The surface that this nanobody covered was a short helix, the loop following it and a little neighbouring strand, on an AsnC-family transcriptional regulator from Aliiruegeria. Along the helix, small and greasy side chains lay among acidic ones. All structures and effects described here came from a structural model and remain unverified predictions.

Target: MNNCVFVQIRCAPGTTYEVADAIALREIHSELFSTSGEYDLLLKLYVPEGADVGHYINENVACIPNVQRTLTTMTFRAF

Starting nanobody: QVQLVESGGGLVQAGDSLTLSCAASGRTSGLYVMGWFRQHPGKEREFVASIFWRTGNTYYADSVKGRFTISRDDVKNMVYLQMNSLKPEDTAVYYCAADERVRGVLRPENYDYWGQGTQVTVSS

Here is the predicted structure of the unmutated complex.
Amino acid sequence: MNNCVFVQIRCAPGTTYEVADAIALREIHSELFSTSGEYDLLLKLYVPEGADVGHYINENVACIPNVQRTLTTMTFRAF
Amino acid sequence: QVQLVESGGGLVQAGDSLTLSCAASGRTSGLYVMGWFRQHPGKEREFVASIFWRTGNTYYADSVKGRFTISRDDVKNMVYLQMNSLKPEDTAVYYCAADERVRGVLRPENYDYWGQGTQVTVSS
């Protein structure tokens, strides 16, 4: 299993940029995109080796004010 | 592509104020964050202040909080750093930086675009 993880984030209405700023201030060295559809942001991050993925996401992403829902996609192999 | 040009540096006395300006040109519609870094002789560039382009939110290094103010004019694509109560320890080359991606804001490697730098010297 790869340590690269994608997180889709649904934000409270009108708060997407505030959530994005909070992510930037947390020094998560990954990519972040605004998206259409049911979710507002797509976050690419690398979970530290040995960390529990679910716990890591809860402590670093889901805790951010105005985050309403997250959907985490684990990756297996980069091509 | 974004090009950044700083201005406003110079020699001042301790306690004085100085305003730095950063003019952004080129494809600026995609900018997410702009900020100021400074580099003391023989040291790495250190974070000073940032402004998020869409929200207007600002963030400051502890060493300048309360003395420096970052602001922007999005019509002119300008970012300013108002520096009050200057101290000799503020002496450095000041760099304007910008980035189009949401990455961390505190480290120089998170910024793709840089100005040439402007010298600020504060004498006692």
């Amino acid at each position: 299993m790869n340590n690269c993880v994608f997180v889709q984030i649904r934000c409270a209405p009108g708060t997407t940029y505030e959530v994005a700023d909070a992510i930037a201030l947390r020094e998560i060295h990954s990519e972040l995109f605004s998206t259409s559809g049911e979710y507002d942001l797509l976050l690419k991050l690398y979970v530290p080796e040995g960390a529990d993925v679910g716990h890591y996401i809860n402590e670093n992403v889901a805790c951010i004010p105005n985050v309403q829902r997250t959907l985490t996609t684990m990756t297996f192999r980069a091509f | 592509q974004v090009q950044l040009v700083e201005s406003g540096g110079g020699l001042v006395q301790a306690g004085d104020s100085l305003t730095l300006s950063c003019a952004a040109s080129g494809r600026t519609s995609g900018l997410y964050v702009m900020g100021w870094f400074r580099q003391h002789p023989g040291k790495e560039r250190e974070f000073v202040a940032s402004i998020f382009w869409r929200t207007g939110n600002t963030y400051y290094a502890d060493s300048v909080k309360g003395r420096f103010t970052i602001s922007r004019d999005d019509v002119k694509n300008m970012v300013y750093l108002q520096m009050n109560s200057l101290k000799p320890e503020d002496t450095a080359v000041y760099y304007c930086a910008a980035d189009e991606r949401v990455r961390g804001v505190l480290r120089p490697e998170n910024y793709d675009y840089w100005g040439q730098g402007t010298q600020v010297t504060v004498s006692s």

Residues are numbered sequentially along each chain, with no antibody numbering scheme. At the start, the binder's Y32 (CDR1), T55 and N57 (both CDR2) hydrogen-bonded to the target's D21. The rest of CDR2's contact face lay along the helix, while CDR3 reached the target's A20, L32 and loop residue E27. Each variant edited the incumbent, the best binder up to that point.

With L31->I and Y32->F in CDR1, predicted affinity for the target increased. Position 31 made no steady contact either way. Losing its hydroxyl, residue 32 traded hydrogen bonds to the target's D21 for packing on A20 and A24, whose methyl groups plausibly suited a nonpolar ring. The binder's T55 and V105 also gained packing. Neither edit was tested alone, and both passed into the new incumbent.

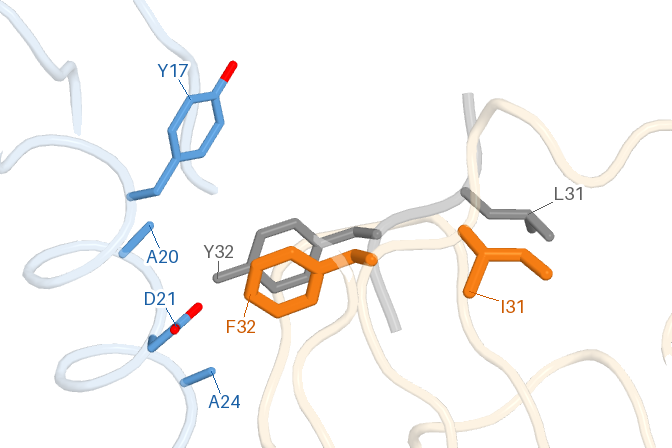
Y32->F and L31->I near the target's A20, D21 and A24, with old side chains gray, new ones orange and target residues blue. Each close-up shows one of several predicted models, with close polar atoms joined by dashes; the text goes by what most predictions agree on, which may be fewer bonds.

F32->M with V105->Y was likely a major setback. The model could not place this variant reliably, so only the old contacts offered clues. F32 had covered the target's two alanines, and V105 in CDR3 had fitted against A24 and L25. A floppy methionine or a bulky tyrosine may have spoiled that fit.

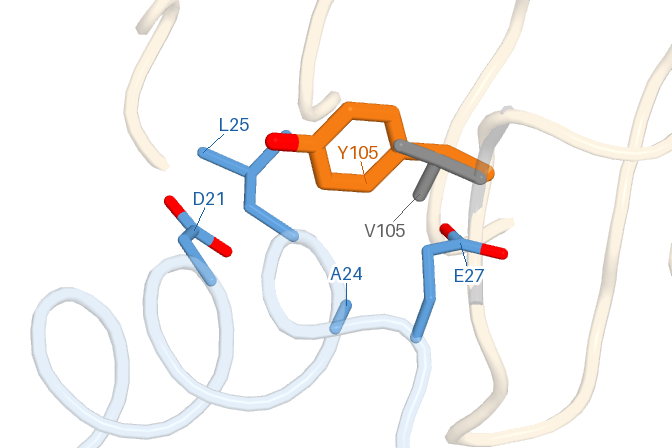
V105->Y laid onto the earlier design's pose, near the target's A24, L25 and E27.

Carrying F52->R and T55->K in CDR2, the binder was predicted to bind far less readily, and its position became uncertain. F52 had lain across the target's D21, A24 and L25, while T55 had hydrogen-bonded to D21. Positive charges might seem attractive beside an acidic helix, but these long side chains probably could not replace such close-fitting ones.

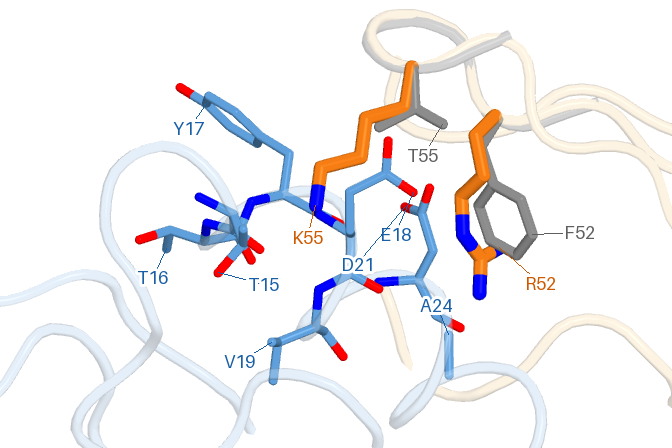
F52->R and T55->K laid onto the earlier design's pose, near the target's Y17, E18, D21 and A24.

What T55->D and Y59->N did, in the model, was sharply reduce binding. No dependable pose emerged. Aspartate would have brought a negative charge beside the target's E18 and D21, and asparagine would have removed the CDR2 ring that rested on L25. Either could have been responsible.

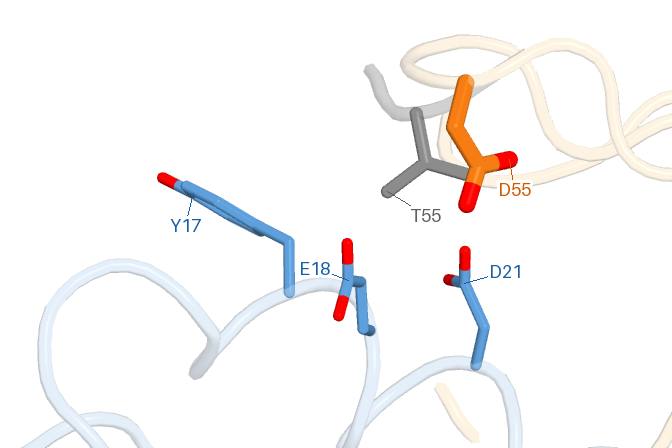
T55->D near the target's Y17, E18 and D21.

After R54->V in CDR2 and L106->Q in CDR3, computed affinity rose. V54 still packed on the target's Y17, though without arginine's hydrogen bond. Q106 kept leucine's packing and backbone hydrogen bond to the target's E27. Elsewhere the binder's V102 gained contact with A20 and A24, while V105 left A24 and N110 lost a hydrogen bond to E27. These mixed changes did not clearly explain the gain. Both edits joined the incumbent.

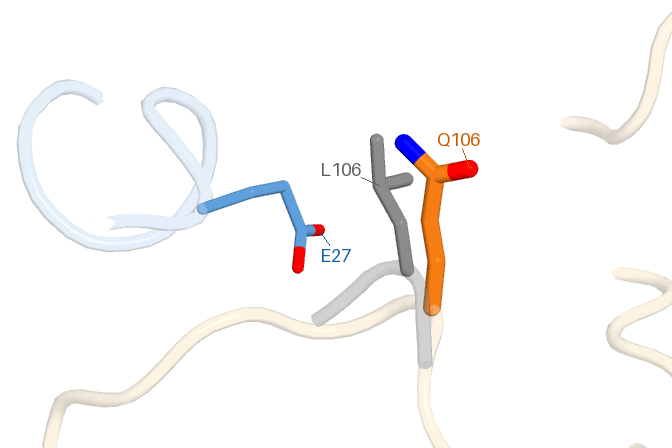
L106->Q beside the target's E27.

R103->L with G104->S, both in CDR3, was probably a setback for binding. Residue 103 only grazed the target before and after. Serine added hydrogen bonds to the backbone of the target's R26 and I28, and the binder's V105 and Q106 found new partners in A24 and L25, but both let go of E27. The new bonds apparently did not pay for that rearrangement, and the incumbent stayed.

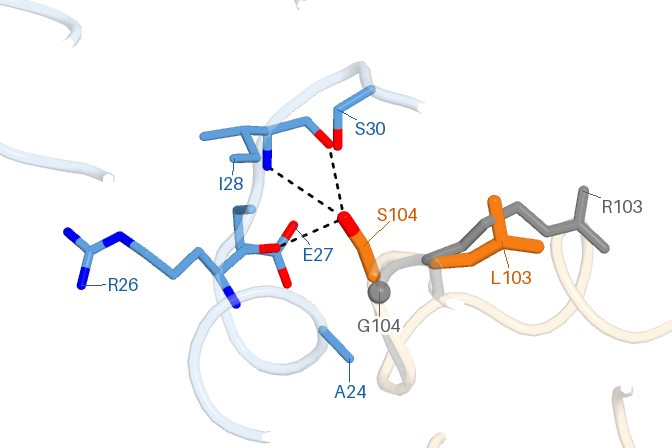
G104->S and R103->L near the target's R26, E27, I28 and S30.

Given G104->F and V105->I, the binder was expected to bind more readily. Where glycine had hardly reached the target, phenylalanine spread over L25, R26 and E27. I105 packed on the target's A24 and L25 and made a backbone-to-backbone hydrogen bond with A24. The binder's Q106 released E27, but R107 formed a salt bridge with it. Burying more surface while keeping a partner for that acid plausibly explained the gain, and this variant became the incumbent.

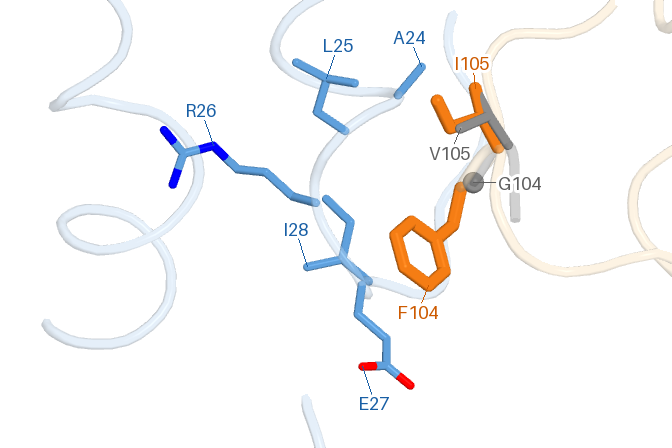
G104->F and V105->I near the target's A24, L25, R26 and E27.

The predicted effect of V102->F and R107->N in CDR3 was to reduce binding. Valine had nestled among the target's A20, I23, A24 and L32. The larger ring reached Y17 but lost I23 and A24, suggesting a poorer fit in that hollow. Asparagine, short and neutral, gave up the salt bridge to E27 and made no lasting contact. Neither edit was kept.

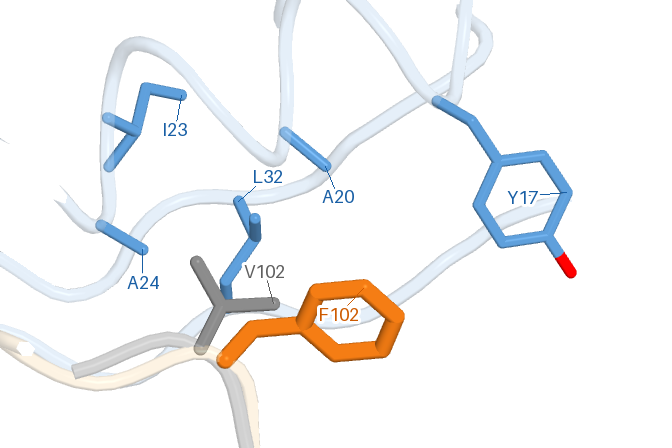
V102->F among the target's Y17, A20, I23, A24 and L32.

With F52->V and N57->T, modelled affinity fell steeply. The binder had no convincing placement. Valine offered much less surface than the ring it replaced, and threonine may have been too short to reproduce N57's hydrogen bonds to the target's E18 and D21.

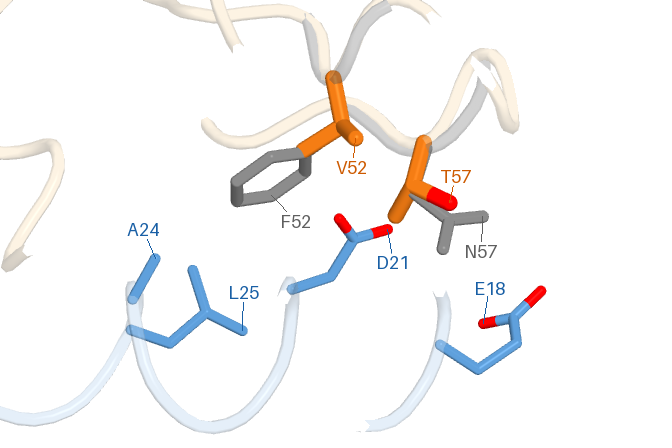
F52->V and N57->T laid onto the earlier design's pose, near the target's E18, D21, A24 and L25.

F32->N with T55->V was likely a severe setback. N32 no longer held the target's A20 and A24. Valine, shaped like threonine but lacking its hydroxyl, still packed on Y17 and E18 but lost D21. The binder's unedited N57 also lost its hydrogen bonds, and V102 slipped off I23. The polar contacts around D21 may have depended on one another, though the loss of the ring could have mattered as much.

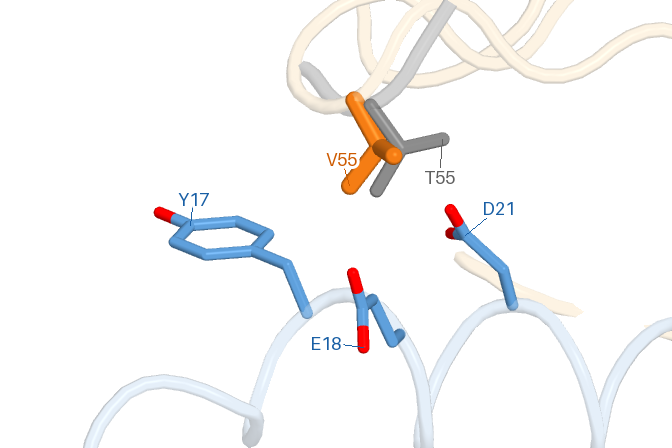
T55->V near the target's Y17, E18 and D21.

Bearing Y59->R and I105->G, the binder was predicted to engage the target much less readily, with no trustworthy pose. Both original side chains had touched the target's L25. Swapping one for a charge and deleting the other presumably uncovered that leucine, and glycine may also have loosened CDR3.

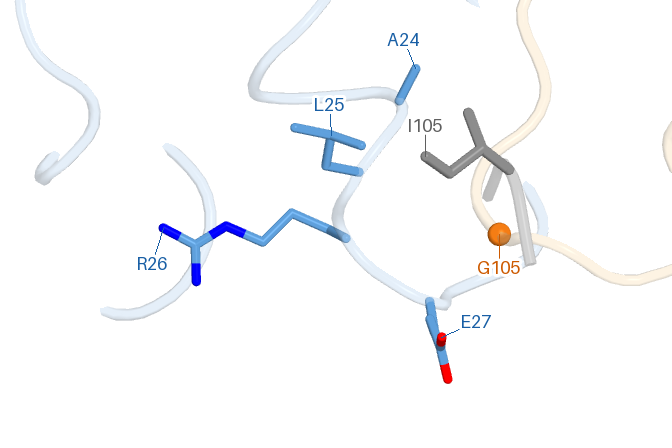
I105->G near the target's A24, L25, R26 and E27.

What R103->F and F104->V did was greatly weaken predicted binding. F103 picked up the target's S30, and V104 made a backbone hydrogen bond with A24. However, valine covered only E27 where the ring had also covered L25 and R26, and the binder's V102 lost A20. The added contacts seemed a poor exchange for that packing.

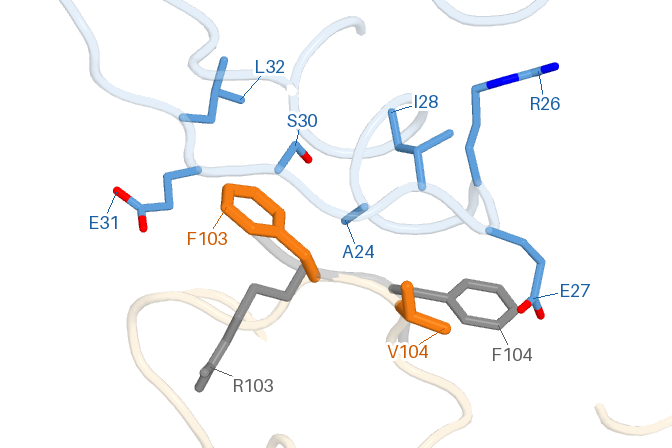
F104->V and R103->F near the target's A24, R26, E27 and S30.

Following F104->L and R107->H, expected affinity dropped a long way. Leucine touched the same target residues as phenylalanine, although the binder's I105 lost its packing on A24. Histidine, shorter than arginine and mostly uncharged, made a hydrogen bond to E27 in place of the salt bridge. That weaker pairing may have contributed, but the contacts changed little for so large a fall.

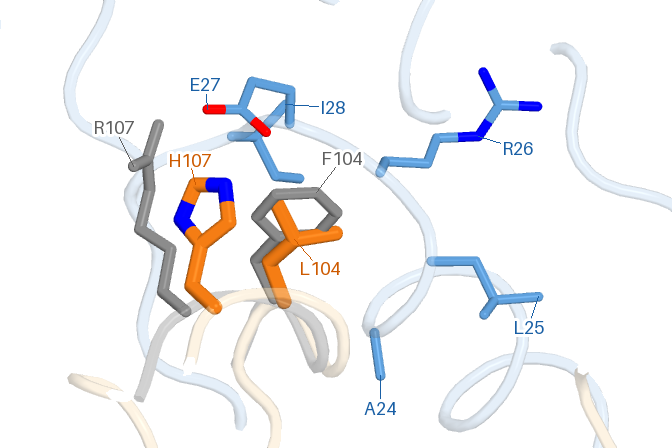
F104->L and R107->H near the target's L25, R26 and E27.

F52->H with V54->F was probably a large step backward. Histidine gained a hydrogen bond to the target's D21 but abandoned A24 and L25, while F54 packed on Y17 as valine had. The nonpolar coverage at position 52 seemed to be worth more than another polar bond.

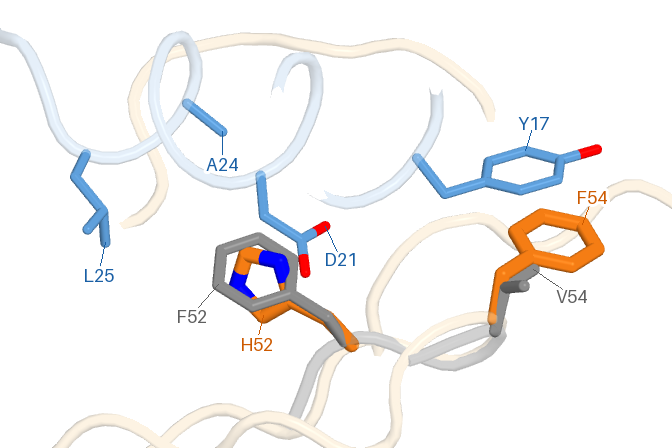
F52->H and V54->F near the target's Y17, D21, A24 and L25.

With F52->I and T55->R, the binder was modelled as binding far less readily, and its pose was unresolved. Isoleucine preserved the greasiness but not the flat ring, and arginine may have crowded the spot where threonine met the target's Y17, E18 and D21.

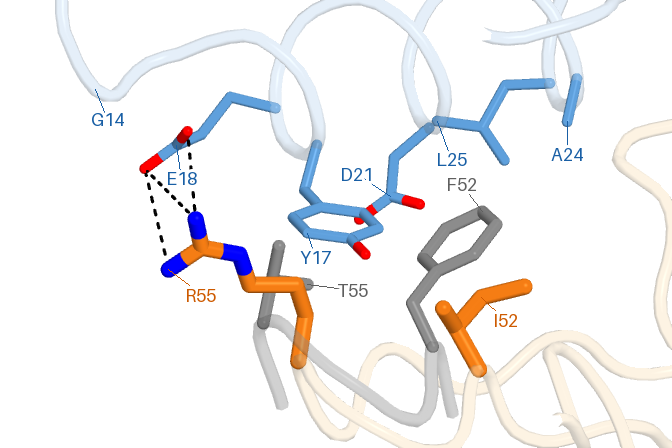
T55->R and F52->I near the target's Y17, E18, D21, A24 and L25.

The computed effect of F32->R and F52->L was to cut binding drastically. The model again settled on no reliable placement. Both rings that had met the target's A24 were gone, and one had become a charge that was probably ill suited to the alanine patch. The incumbent stood.

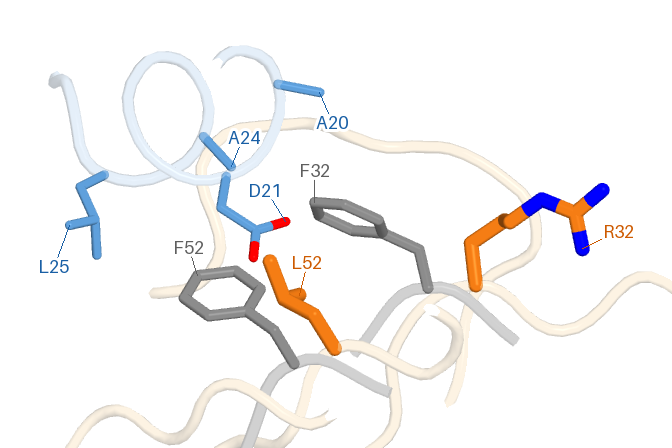
F52->L and F32->R near the target's A20, D21, A24 and L25.

The best design overall carried L31->I, Y32->F, R54->V, G104->F, V105->I and L106->Q. It was predicted to bind far better than the start, with a confidently modelled interface.

Final nanobody: QVQLVESGGGLVQAGDSLTLSCAASGRTSGIFVMGWFRQHPGKEREFVASIFWVTGNTYYADSVKGRFTISRDDVKNMVYLQMNSLKPEDTAVYYCAADERVRFIQRPENYDYWGQGTQVTVSS

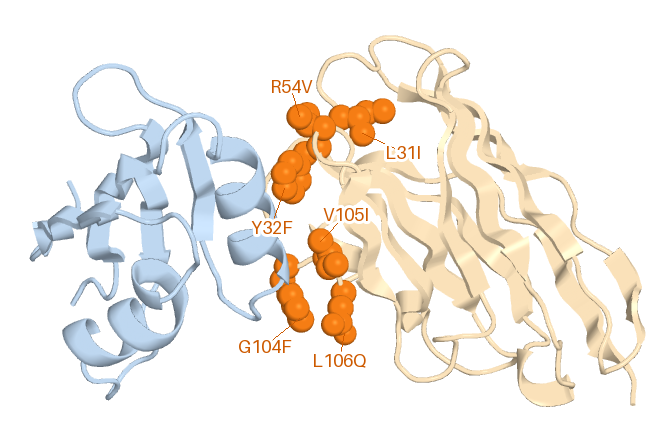
The whole final complex, with the target pale blue, the binder pale orange and the side chains that differ from the start as orange spheres.

Because edits came in pairs, the preferences at single positions remained inferences. The predictions favored nonpolar cover over the target's A20, A24 and L25: phenylalanine at binder positions 32 and 52, tyrosine at 59, isoleucine at 105 and a compact valine at 102, which also reached I23 and L32. They favored phenylalanine at 104 across the end of the helix and the loop, with valine sufficient at 54 against the target's Y17.

For the target's acids, the predictions favored small neutral hydrogen-bond donors, T55 and N57, at E18 and D21, and the long, charged R107 at E27. They argued against charge of either sign at binder position 55, against smaller or polar replacements for the interface rings, and against buying an extra hydrogen bond at the cost of established packing.